A binder for this site on peptidase M15 from Bacteroidota faces a mixed chemical problem. A helix and its neighbouring loops present greasy leucine, isoleucine and methionine side chains right beside glutamines, an arginine and backbone groups that need polar partners. How can a 79-residue minibinder cover the first kind while satisfying the second?

The target sequence: MNMHLSTLQMLQQARTIAGIPFKINSGYRTKAHNAKVGGVKNSSHTRGYAIDIATTTATQPKIIAALRSAGFRRIGIYKSFVHADNDPSLPTPATWYY

The starting binder: ENFDDDEYMPYYVFIVGDILKLNKKVSDEEIREKVKEFLKENDPDMAEDPFIVDAFFERVKKLLKNPEFVEALKKVVLS

The two are predicted to dock like this:
């Protein structure tokens, strides 16, 4: 398994809390794939701690709340998706906007 | 690409979660129905591809046979 079991458990918990479908834009990335898609060099996706979830204006607040309730402490808020990770090697907590 | 198992691991997790929430033994037919149901709701184009449905079915079955994974998911889907 390339993603951590704890991350997958938290992800399922967030989905259960939210009660709506989660469309996954990105999960685990190899370092080569991460570079191809323009990800940062020290991306939490390359360590299997991160998920990008597609959102709309209507669903985003509920998805963010569910992710926080499930224990994700690092949240990136974008126009059409939310990044969540619990990467222990990165500064925590963190919330950022694009 | 389309069949990178790592890419779809979160979806396999969600389907296993839906199955475990039933809190009963399930047949292969019931697993396949949950796979189809999930794909139809989350990615209808994939639901129409029997090769993708079969691949999802096999991966979900493999995860359901992993006791560490099953116990971890039960903790978050059963109230």
């Amino acid at each position: 398994m390339n993603m951590h079991l704890s991350t997958l458990q938290m992800l399922q918990q967030a989905r259960t809390i939210a009660g709506i479908p989660f469309k996954i834009n990105s999960g685990y990335r190899t370092k080569a794939h991460n570079a191809k898609v323009g990800g940062v060099k020290n991306s939490s996706h390359t360590r299997g701690y991160a998920i990008d979830i597609a959102t709309t204006t209507a669903t985003q607040p509920k998805i963010i709340a569910a992710l926080r309730s499930a224990g994700f402490r690092r949240i990136g808020i974008y126009k059409s998706f939310v990044h969540a990770d619990n990467d222990p090697s990165l500064p925590t907590p963190a919330t950022w906007y694009y | 690409e389309n069949f990178d198992d790592d890419e779809y691991m979160p979806y396999y997790v969600f389907i296993v979660g839906d199955i475990l929430k039933l809190n009963k033994k399930v047949s292969d037919e019931e697993i396949r129905e949950k796979v189809k149901e999930f794909l139809k709701e989350n990615d209808p184009d994939m639901a129409e591809d029997p090769f993708i449905v079969d691949a999802f079915f096999e991966r979900v079955k493999k995860l359901l046979k992993n006791p560490e994974f099953v116990e971890a998911l039960k903790k978050v889907v059963l109230s």

All structures and effects on binding described here are computed predictions, and none has been measured.

The binder's first helix lays Met9, Pro10, Tyr11, Val13 and Phe14 across a largely nonpolar target surface that includes Leu8, Leu11 and Ile24. Its fifth helix runs along target Leu5, Gln9, Gln12 and Gln13. Every mutation is in the binder, and each mutant is built on and compared with the current lead, which at first is the starting design.

Is P10D+D43E+F69Y worth making? Pro10 rests against target Met3, Leu11 and Ile24, Asp43 grazes target Lys23, and Phe69 covers target Met1 and Leu5. Probably not: binding is predicted to fall steeply, and no reliable complex emerges. A carboxylate among greasy side chains is the likeliest culprit, since it would shed water and find no partner.

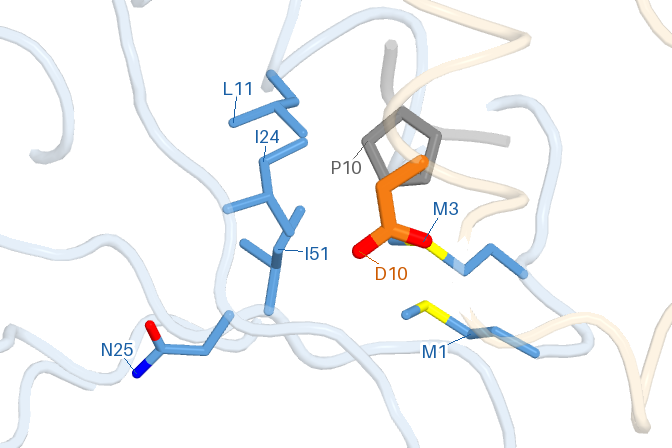
P10D near target Met3, Leu11 and Ile24, with the old side chain in gray, the new one in orange and target residues in blue. Each close-up shows one of several predicted models, with close polar atoms joined by dashes; the discussion ignores those that don't recur across predictions.

Is P10Y+N42K bad news for binding? It replaces the same proline, along with Asn42, which brushes target Pro21 and Phe22. Yes, predicted binding suffers badly. Tyr10 reaches further, touching target Leu8, Gly27 and Ile51 and hydrogen-bonding to the backbone of target Tyr28, while Lys42 skims target Lys23. However, binder Tyr11 loses its hold on target Ile24, so the large ring may win contacts by displacing a neighbour.

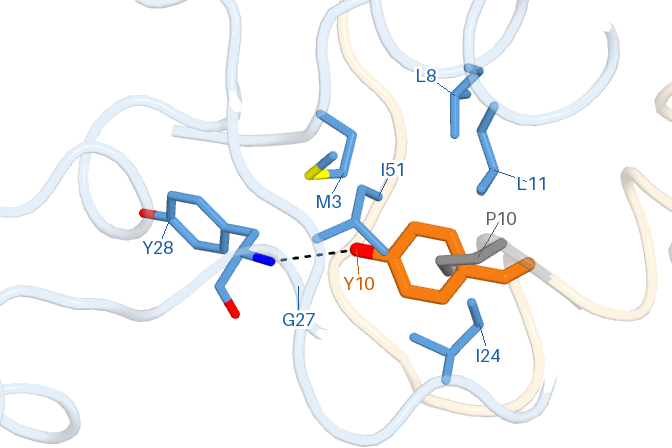
P10Y among target Met3, Leu8, Leu11, Ile24, Tyr28 and Ile51.

How does Y11W+D18F+L73I alter recognition of the target? Tyr11 lies against target Lys23 and Ile24 and hydrogen-bonds to the latter's backbone, Asp18 forms a salt bridge with target Arg15, and Leu73 touches target Gln12. Modelled recognition becomes much worse. Ile73 keeps its contact, but Trp11 and Phe18 merely lean on target Ile24 and Arg15. New backbone hydrogen bonds from the binder's N-terminus apparently cannot replace the lost polar pairings.

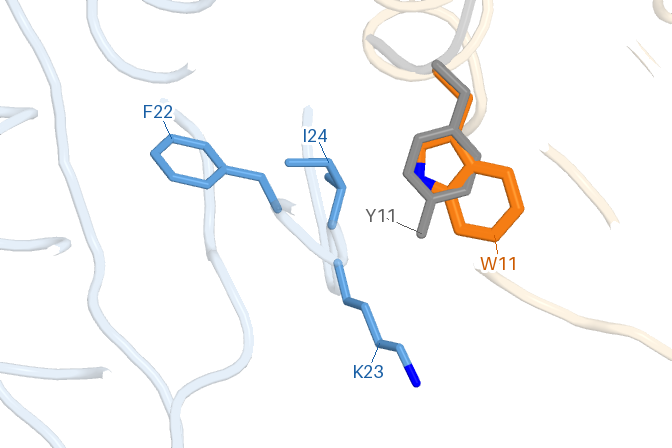
Y11W beside target Phe22, Lys23 and Ile24.

Would P10M+F69Y pay off? Both old residues meet nonpolar target groups: Met3, Leu11 and Ile24 for the proline, Met1 and Leu5 for the phenylalanine. Probably not, as a large loss of binding is expected. Met10 trades target Met3 for Leu8 and Ile51, and Tyr69 also reaches Leu8, which binder Met9 no longer touches. Crowding is possible, though the contacts offer no clear explanation.

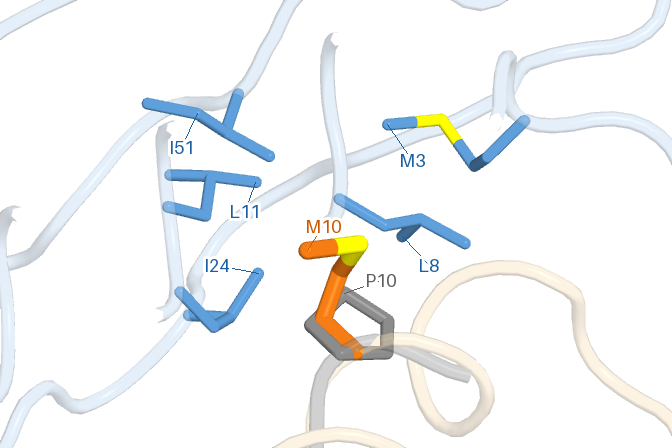
P10M with target Met3, Leu8, Leu11, Ile24 and Ile51.

Does F14T+N42I spell trouble? Phe14 nestles among target Leu11, Gln12, Arg15, Phe22 and Ile24, with a backbone hydrogen bond to Arg15, whereas Asn42 only skirts target Pro21 and Phe22. Yes, predicted binding drops sharply, and the binder cannot be placed with confidence. Threonine is probably too small and polar to fill the space the ring leaves.

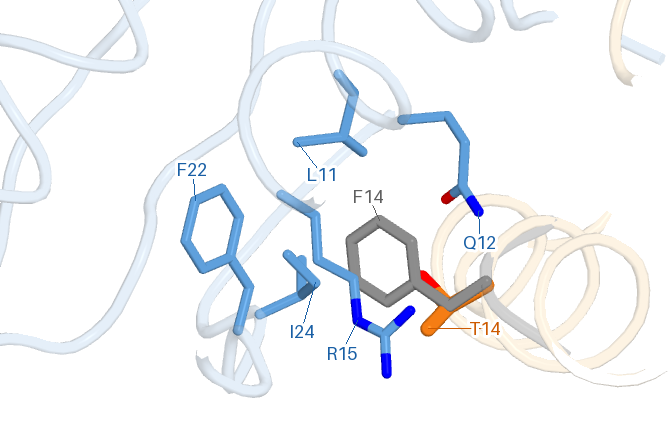
F14T amid target Leu11, Gln12, Arg15, Phe22 and Ile24.

What does L73F+V77N do to recognition? Leu73 and Val77 both lie against target Gln12. Recognition is predicted to worsen greatly. Phe73 spreads onto target Leu5, Leu8 and Gln9, and Asn77 hydrogen-bonds to Gln12. Yet binder Phe14 loses its backbone bond to target Arg15, and binder Lys21 comes close to that same positive charge, suggesting an unfavourable shift in how the binder sits.

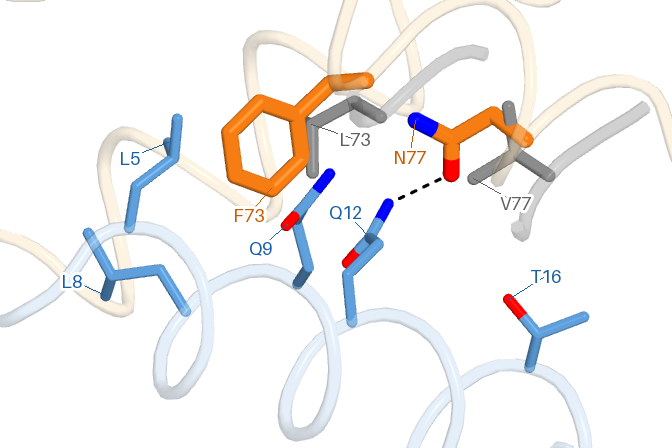
L73F+V77N facing target Leu5, Leu8, Gln9 and Gln12.

Is there anything to gain from F14L+G17N+K75Y? Phe14 fills the hollow between target Leu11, Arg15, Phe22 and Ile24, while Gly17 and Lys75 lightly brush target Gln12 and Gln9, respectively. Probably not: computed binding is far weaker. Asn17 hydrogen-bonds to target Gln12 and Tyr75 finds no lasting partner. Leu14 reaches only target Leu11 and Arg15, so a greasy side chain without the ring's reach seems insufficient.

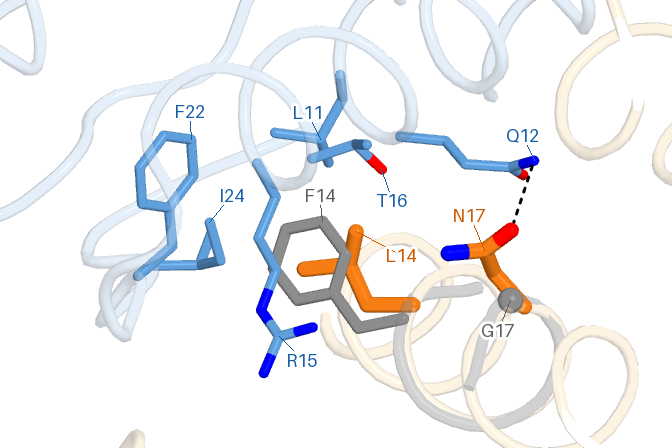
F14L+G17N near target Leu11, Gln12, Arg15, Phe22 and Ile24.

Is F14Y+E41G harmful? It adds a hydroxyl to the ring beside target Leu11, Phe22 and Ile24, and removes the glutamate side chain that meets target Pro21. Yes, binding is expected to suffer heavily, and no trustworthy arrangement is found. The hydroxyl may be buried without a partner, although glycine could also loosen the binder's second helix.

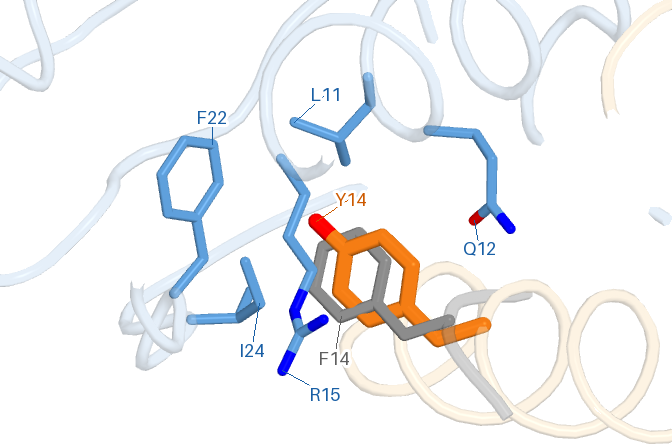
F14Y with target Leu11, Arg15, Phe22 and Ile24.

How is recognition affected by D6Q+Y11W+F38Y? Asp6 has no lasting target contact, Tyr11 bonds to the backbone of target Ile24, and Phe38 grazes target Arg15. Modelled recognition worsens. Gln6 gains hydrogen bonds to target Asn2, and Tyr38 stays peripheral. Trp11 again touches target Ile24 without bonding to it, a loss that may outweigh the gains.

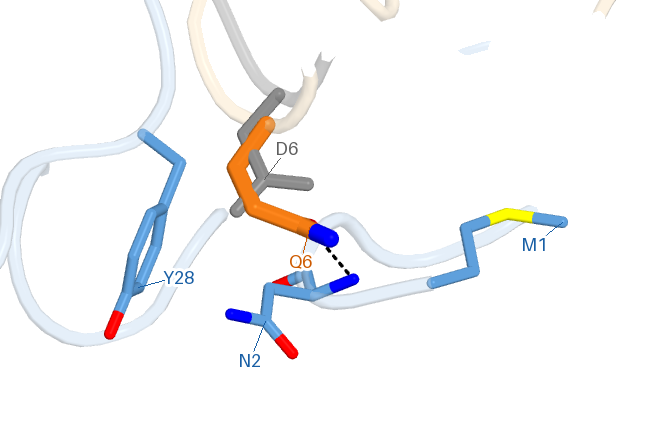
D6Q beside target Met1, Asn2 and Tyr28.

Is Y11F+E41L+K75E a good trade? Tyr11 contacts target Lys23 and Ile24, Glu41 meets target Pro21, and Lys75 skims target Gln9. Probably not; binding is predicted to fall. Glu75 hydrogen-bonds to target Gln9, while Leu41 makes only slight contact with Pro21. Phe11 still touches target Ile24 but cannot bond to its backbone, which points to a role for the tyrosine hydroxyl without isolating it.

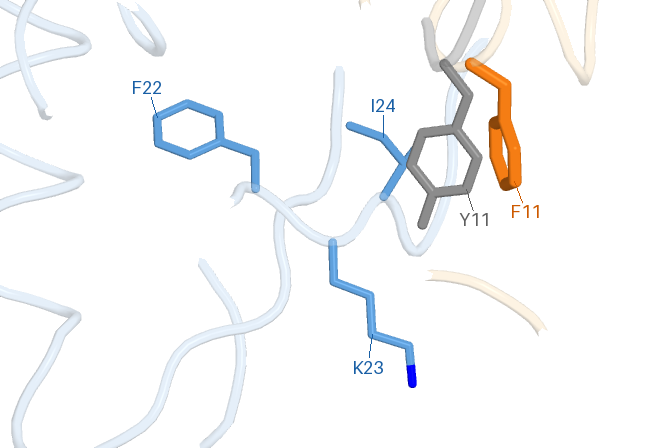
Y11F next to target Phe22, Lys23 and Ile24.

Does binding suffer with L73Q+V77A? Both old side chains give nonpolar cover to target Gln12. Yes, by a wide margin in the prediction. Gln73 hydrogen-bonds to that glutamine, Ala77 falls out of contact, and binder Phe14 loses its backbone bond to target Arg15. A polar target residue may be better served by snug cover than by an extra hydrogen bond.

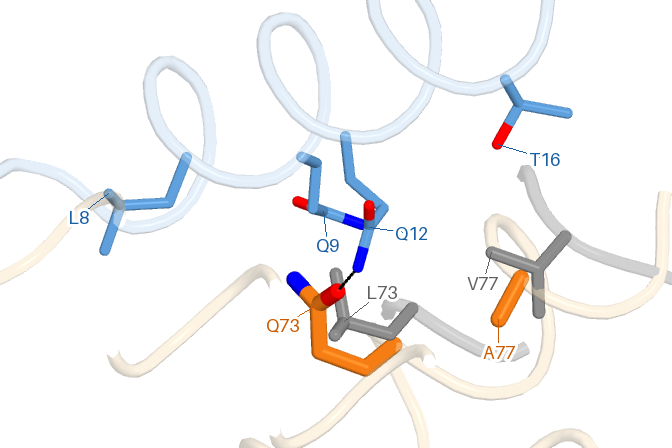
L73Q+V77A opposite target Leu8, Gln9, Gln12 and Thr16.

How does the binder recognise its target after D6E+F14W? Asp6 makes no steady contact, while Phe14 sits among target Leu11, Gln12, Arg15, Phe22 and Ile24. Predicted recognition is about the same, so the current lead stays. Glu6 only brushes target Asn2 and Tyr28. Trp14 keeps the old ring's neighbours, adds target Ile51 and hydrogen-bonds to the backbone of target Leu11. The hollow seems to accept a larger aromatic whose polar group finds a partner.

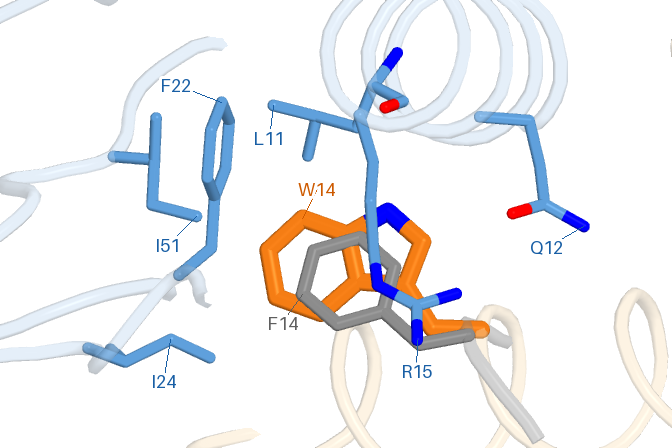
F14W among target Leu11, Gln12, Arg15, Phe22, Ile24 and Ile51.

Would P10L+D18T+A72L be worthwhile? Pro10 meets target Met3, Leu11 and Ile24, Asp18 pairs with target Arg15, and Ala72 touches target Leu5 while its backbone bonds to target Gln9. Probably not: expected binding plunges, and no dependable docking remains. Added bulk at two close-fitting positions and removal of the bridging charge are all plausible causes.

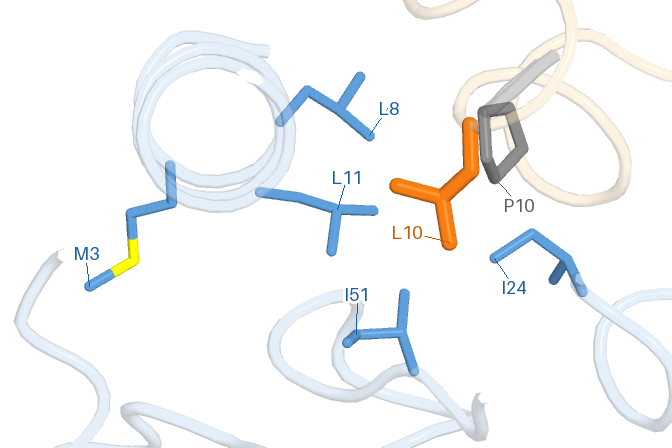
P10L near target Met3, Leu8, Leu11, Ile24 and Ile51.

Is D18Y+L63V+A72Q a setback? Asp18 holds the salt bridge to target Arg15, Leu63 has no steady partner, and Ala72 contacts target Leu5 and Gln9. Yes, modelled binding weakens. Gln72 preserves the alanine's contacts and Val63 reaches target Met1, but Tyr18 loses touch with the target. Binder Phe14 also gives up its backbone bond to target Arg15, so neglect of that arginine is a likely cost.

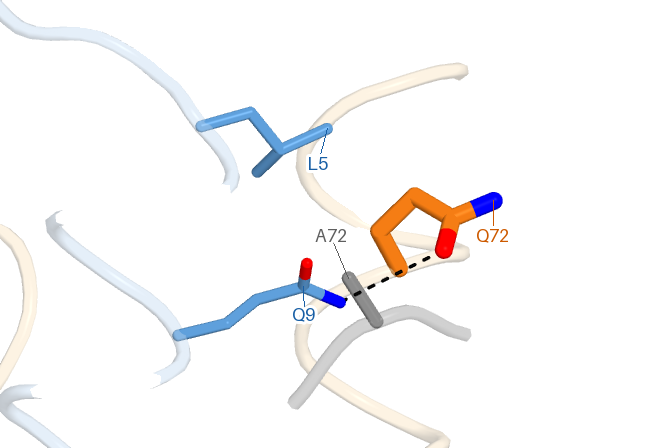
A72Q beside target Leu5 and Gln9.

What becomes of recognition with M9R+P10V+F14L? Met9 covers target Met1 and Leu8, and Pro10 and Phe14 share target Leu11 and Ile24. It is predicted to deteriorate severely, leaving the binder's position uncertain. Putting a charge against a greasy surface while reshaping two nearby contacts probably undermines the first helix's fit.

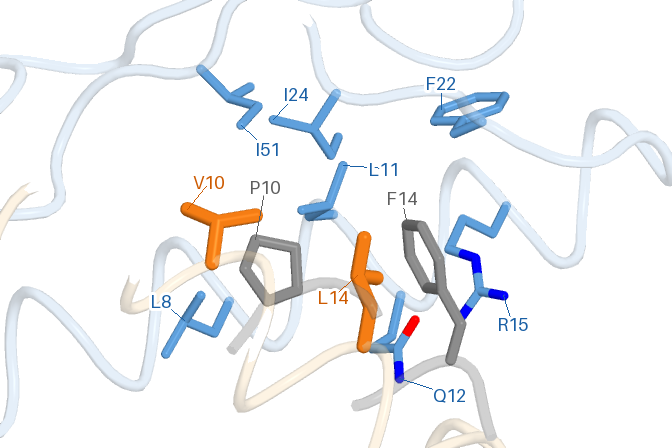
P10V+F14L with target Leu8, Leu11, Arg15, Phe22 and Ile24.

Is F14Y+D18W worth a try? Both old residues engage target Arg15, Phe14 through its ring and backbone and Asp18 through its charge. Probably not, since computed binding falls a long way and no convincing complex forms. Tyrosine at 14 has now fared this way with different companions, which casts suspicion on its hydroxyl, though tryptophan at 18 also rules out the salt bridge.

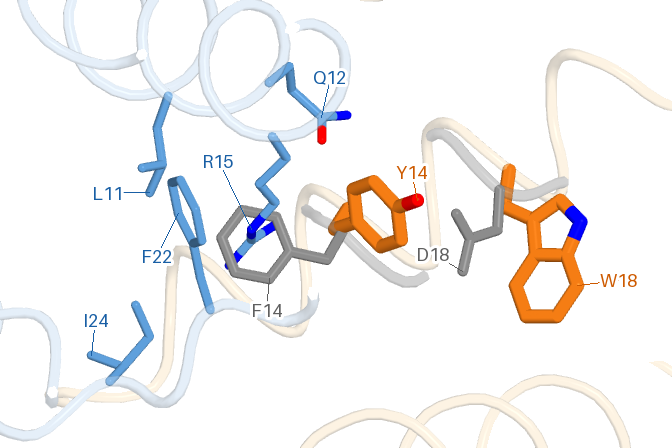
F14Y+D18W around target Leu11, Gln12, Arg15 and Phe22.

Is N42Q+V76A bad news? Asn42 brushes target Pro21 and Phe22, and Val76 lies against target Gln9, Gln12 and Gln13. No, it is good news: predicted binding rises, and this mutant becomes the current lead. Gln42, one methylene longer, hydrogen-bonds to the backbone of target Phe22. Ala76 keeps the valine's neighbours and adds a backbone bond to target Thr16, while binder Ser79 now bonds to target Gln13. The smaller side chain may let the helix settle closer, but either mutation could be responsible for the gain.

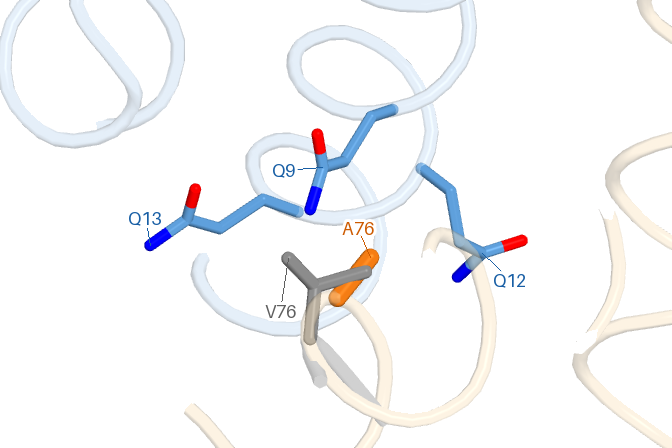
V76A facing target Gln9, Gln12 and Gln13.

How does adding F3M+D5Q+P10M change recognition? In the current lead, Phe3 grazes target Met1 and Asn2, Asp5 touches that asparagine, and Pro10 meets target Met3, Leu11 and Ile24. Modelled recognition is much poorer. Binder Met3 and Gln5 make no lasting contact, while Met10 keeps the proline's partners and adds target Ile51. The contacts explain little, but proline's compact, rigid ring may supply a shape that a flexible chain cannot.

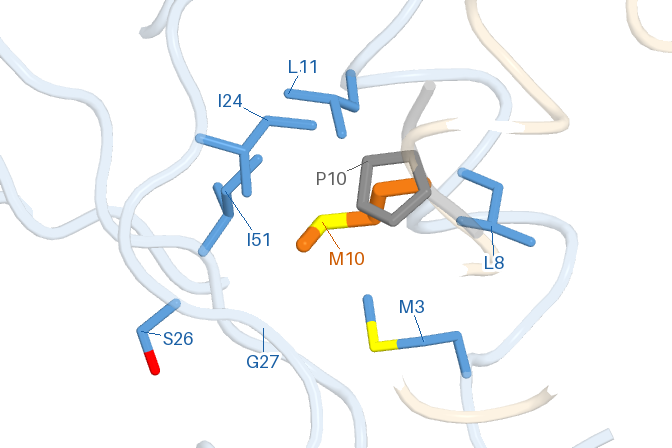
P10M among target Met3, Leu11, Ile24 and Ile51.

Is D5S+K34A+F69L worth adding? Asp5 touches target Asn2, Lys34 has no steady target contact, and Phe69 now touches only target Leu5. Probably, yes: a gain in binding is predicted, and this mutant takes over as the current lead. Ser5 and Ala34 form no lasting contacts, but Leu69 covers both target Met1 and Leu5. Binder Met9 and Leu63 also close around that methionine, and the backbone of binder Asp6 bonds to target Asn2, although binder Ala72 loses its bond to target Gln9. Leucine may let the target's N-terminus fit more snugly, though its effect cannot be separated from the others.

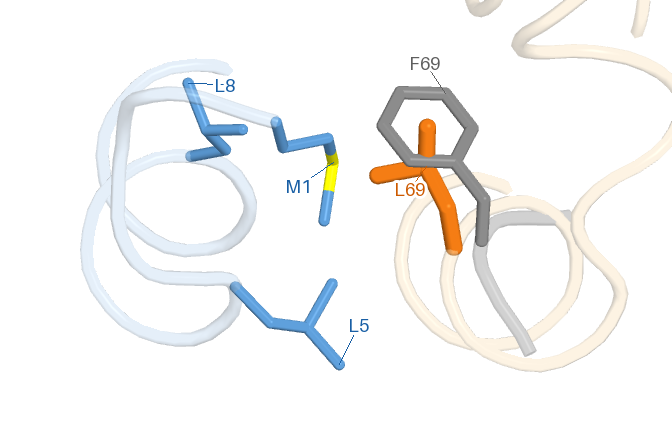
F69L with target Met1, Leu5 and Leu8.

The best design overall therefore carries D5S+K34A+N42Q+F69L+V76A. It is predicted to bind far better than the starting design, with a confidently modelled interface.

Its sequence: ENFDSDEYMPYYVFIVGDILKLNKKVSDEEIREAVKEFLKEQDPDMAEDPFIVDAFFERVKKLLKNPELVEALKKAVLS

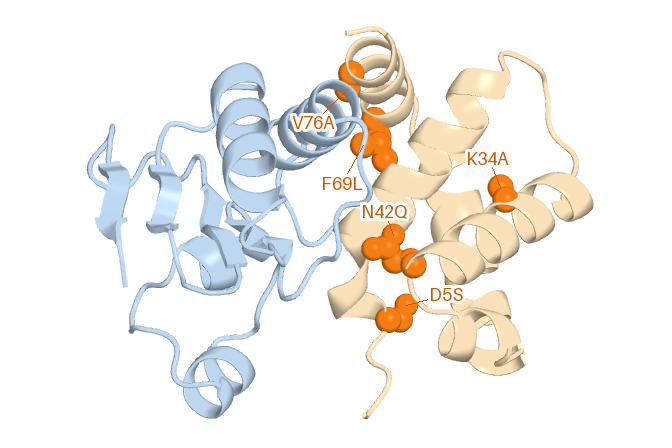
The whole final complex, with the target pale blue, the binder pale orange and the side chains that differ from the start as orange spheres.

So what does this target want? Because mutations always came in groups, each preference is an inference. On the binder's first helix, the predictions favour compact Pro10 against target Met3, Leu11 and Ile24, with nonpolar Met9 and Val13 over target Leu8. Position 14 calls for a large aromatic, phenylalanine or apparently tryptophan. Tyr11 supplies a hydrogen bond to the backbone of target Ile24, and Asp18 supplies a negative charge for target Arg15.

Around that core, the predictions favour Gln42 reaching the backbone of target Phe22, Leu69 over target Met1 and Leu5, small alanines at 72 and 76, and nonpolar Leu73 and Val77 covering target Gln12. They weigh against replacing Pro10, putting tyrosine or a smaller residue at 14, giving up the polar pairings at 11 and 18, and placing charges against the greasy patch. Extra contacts alone are a poor guide, since mutants that gain them while disturbing the existing ones are often predicted to bind less well.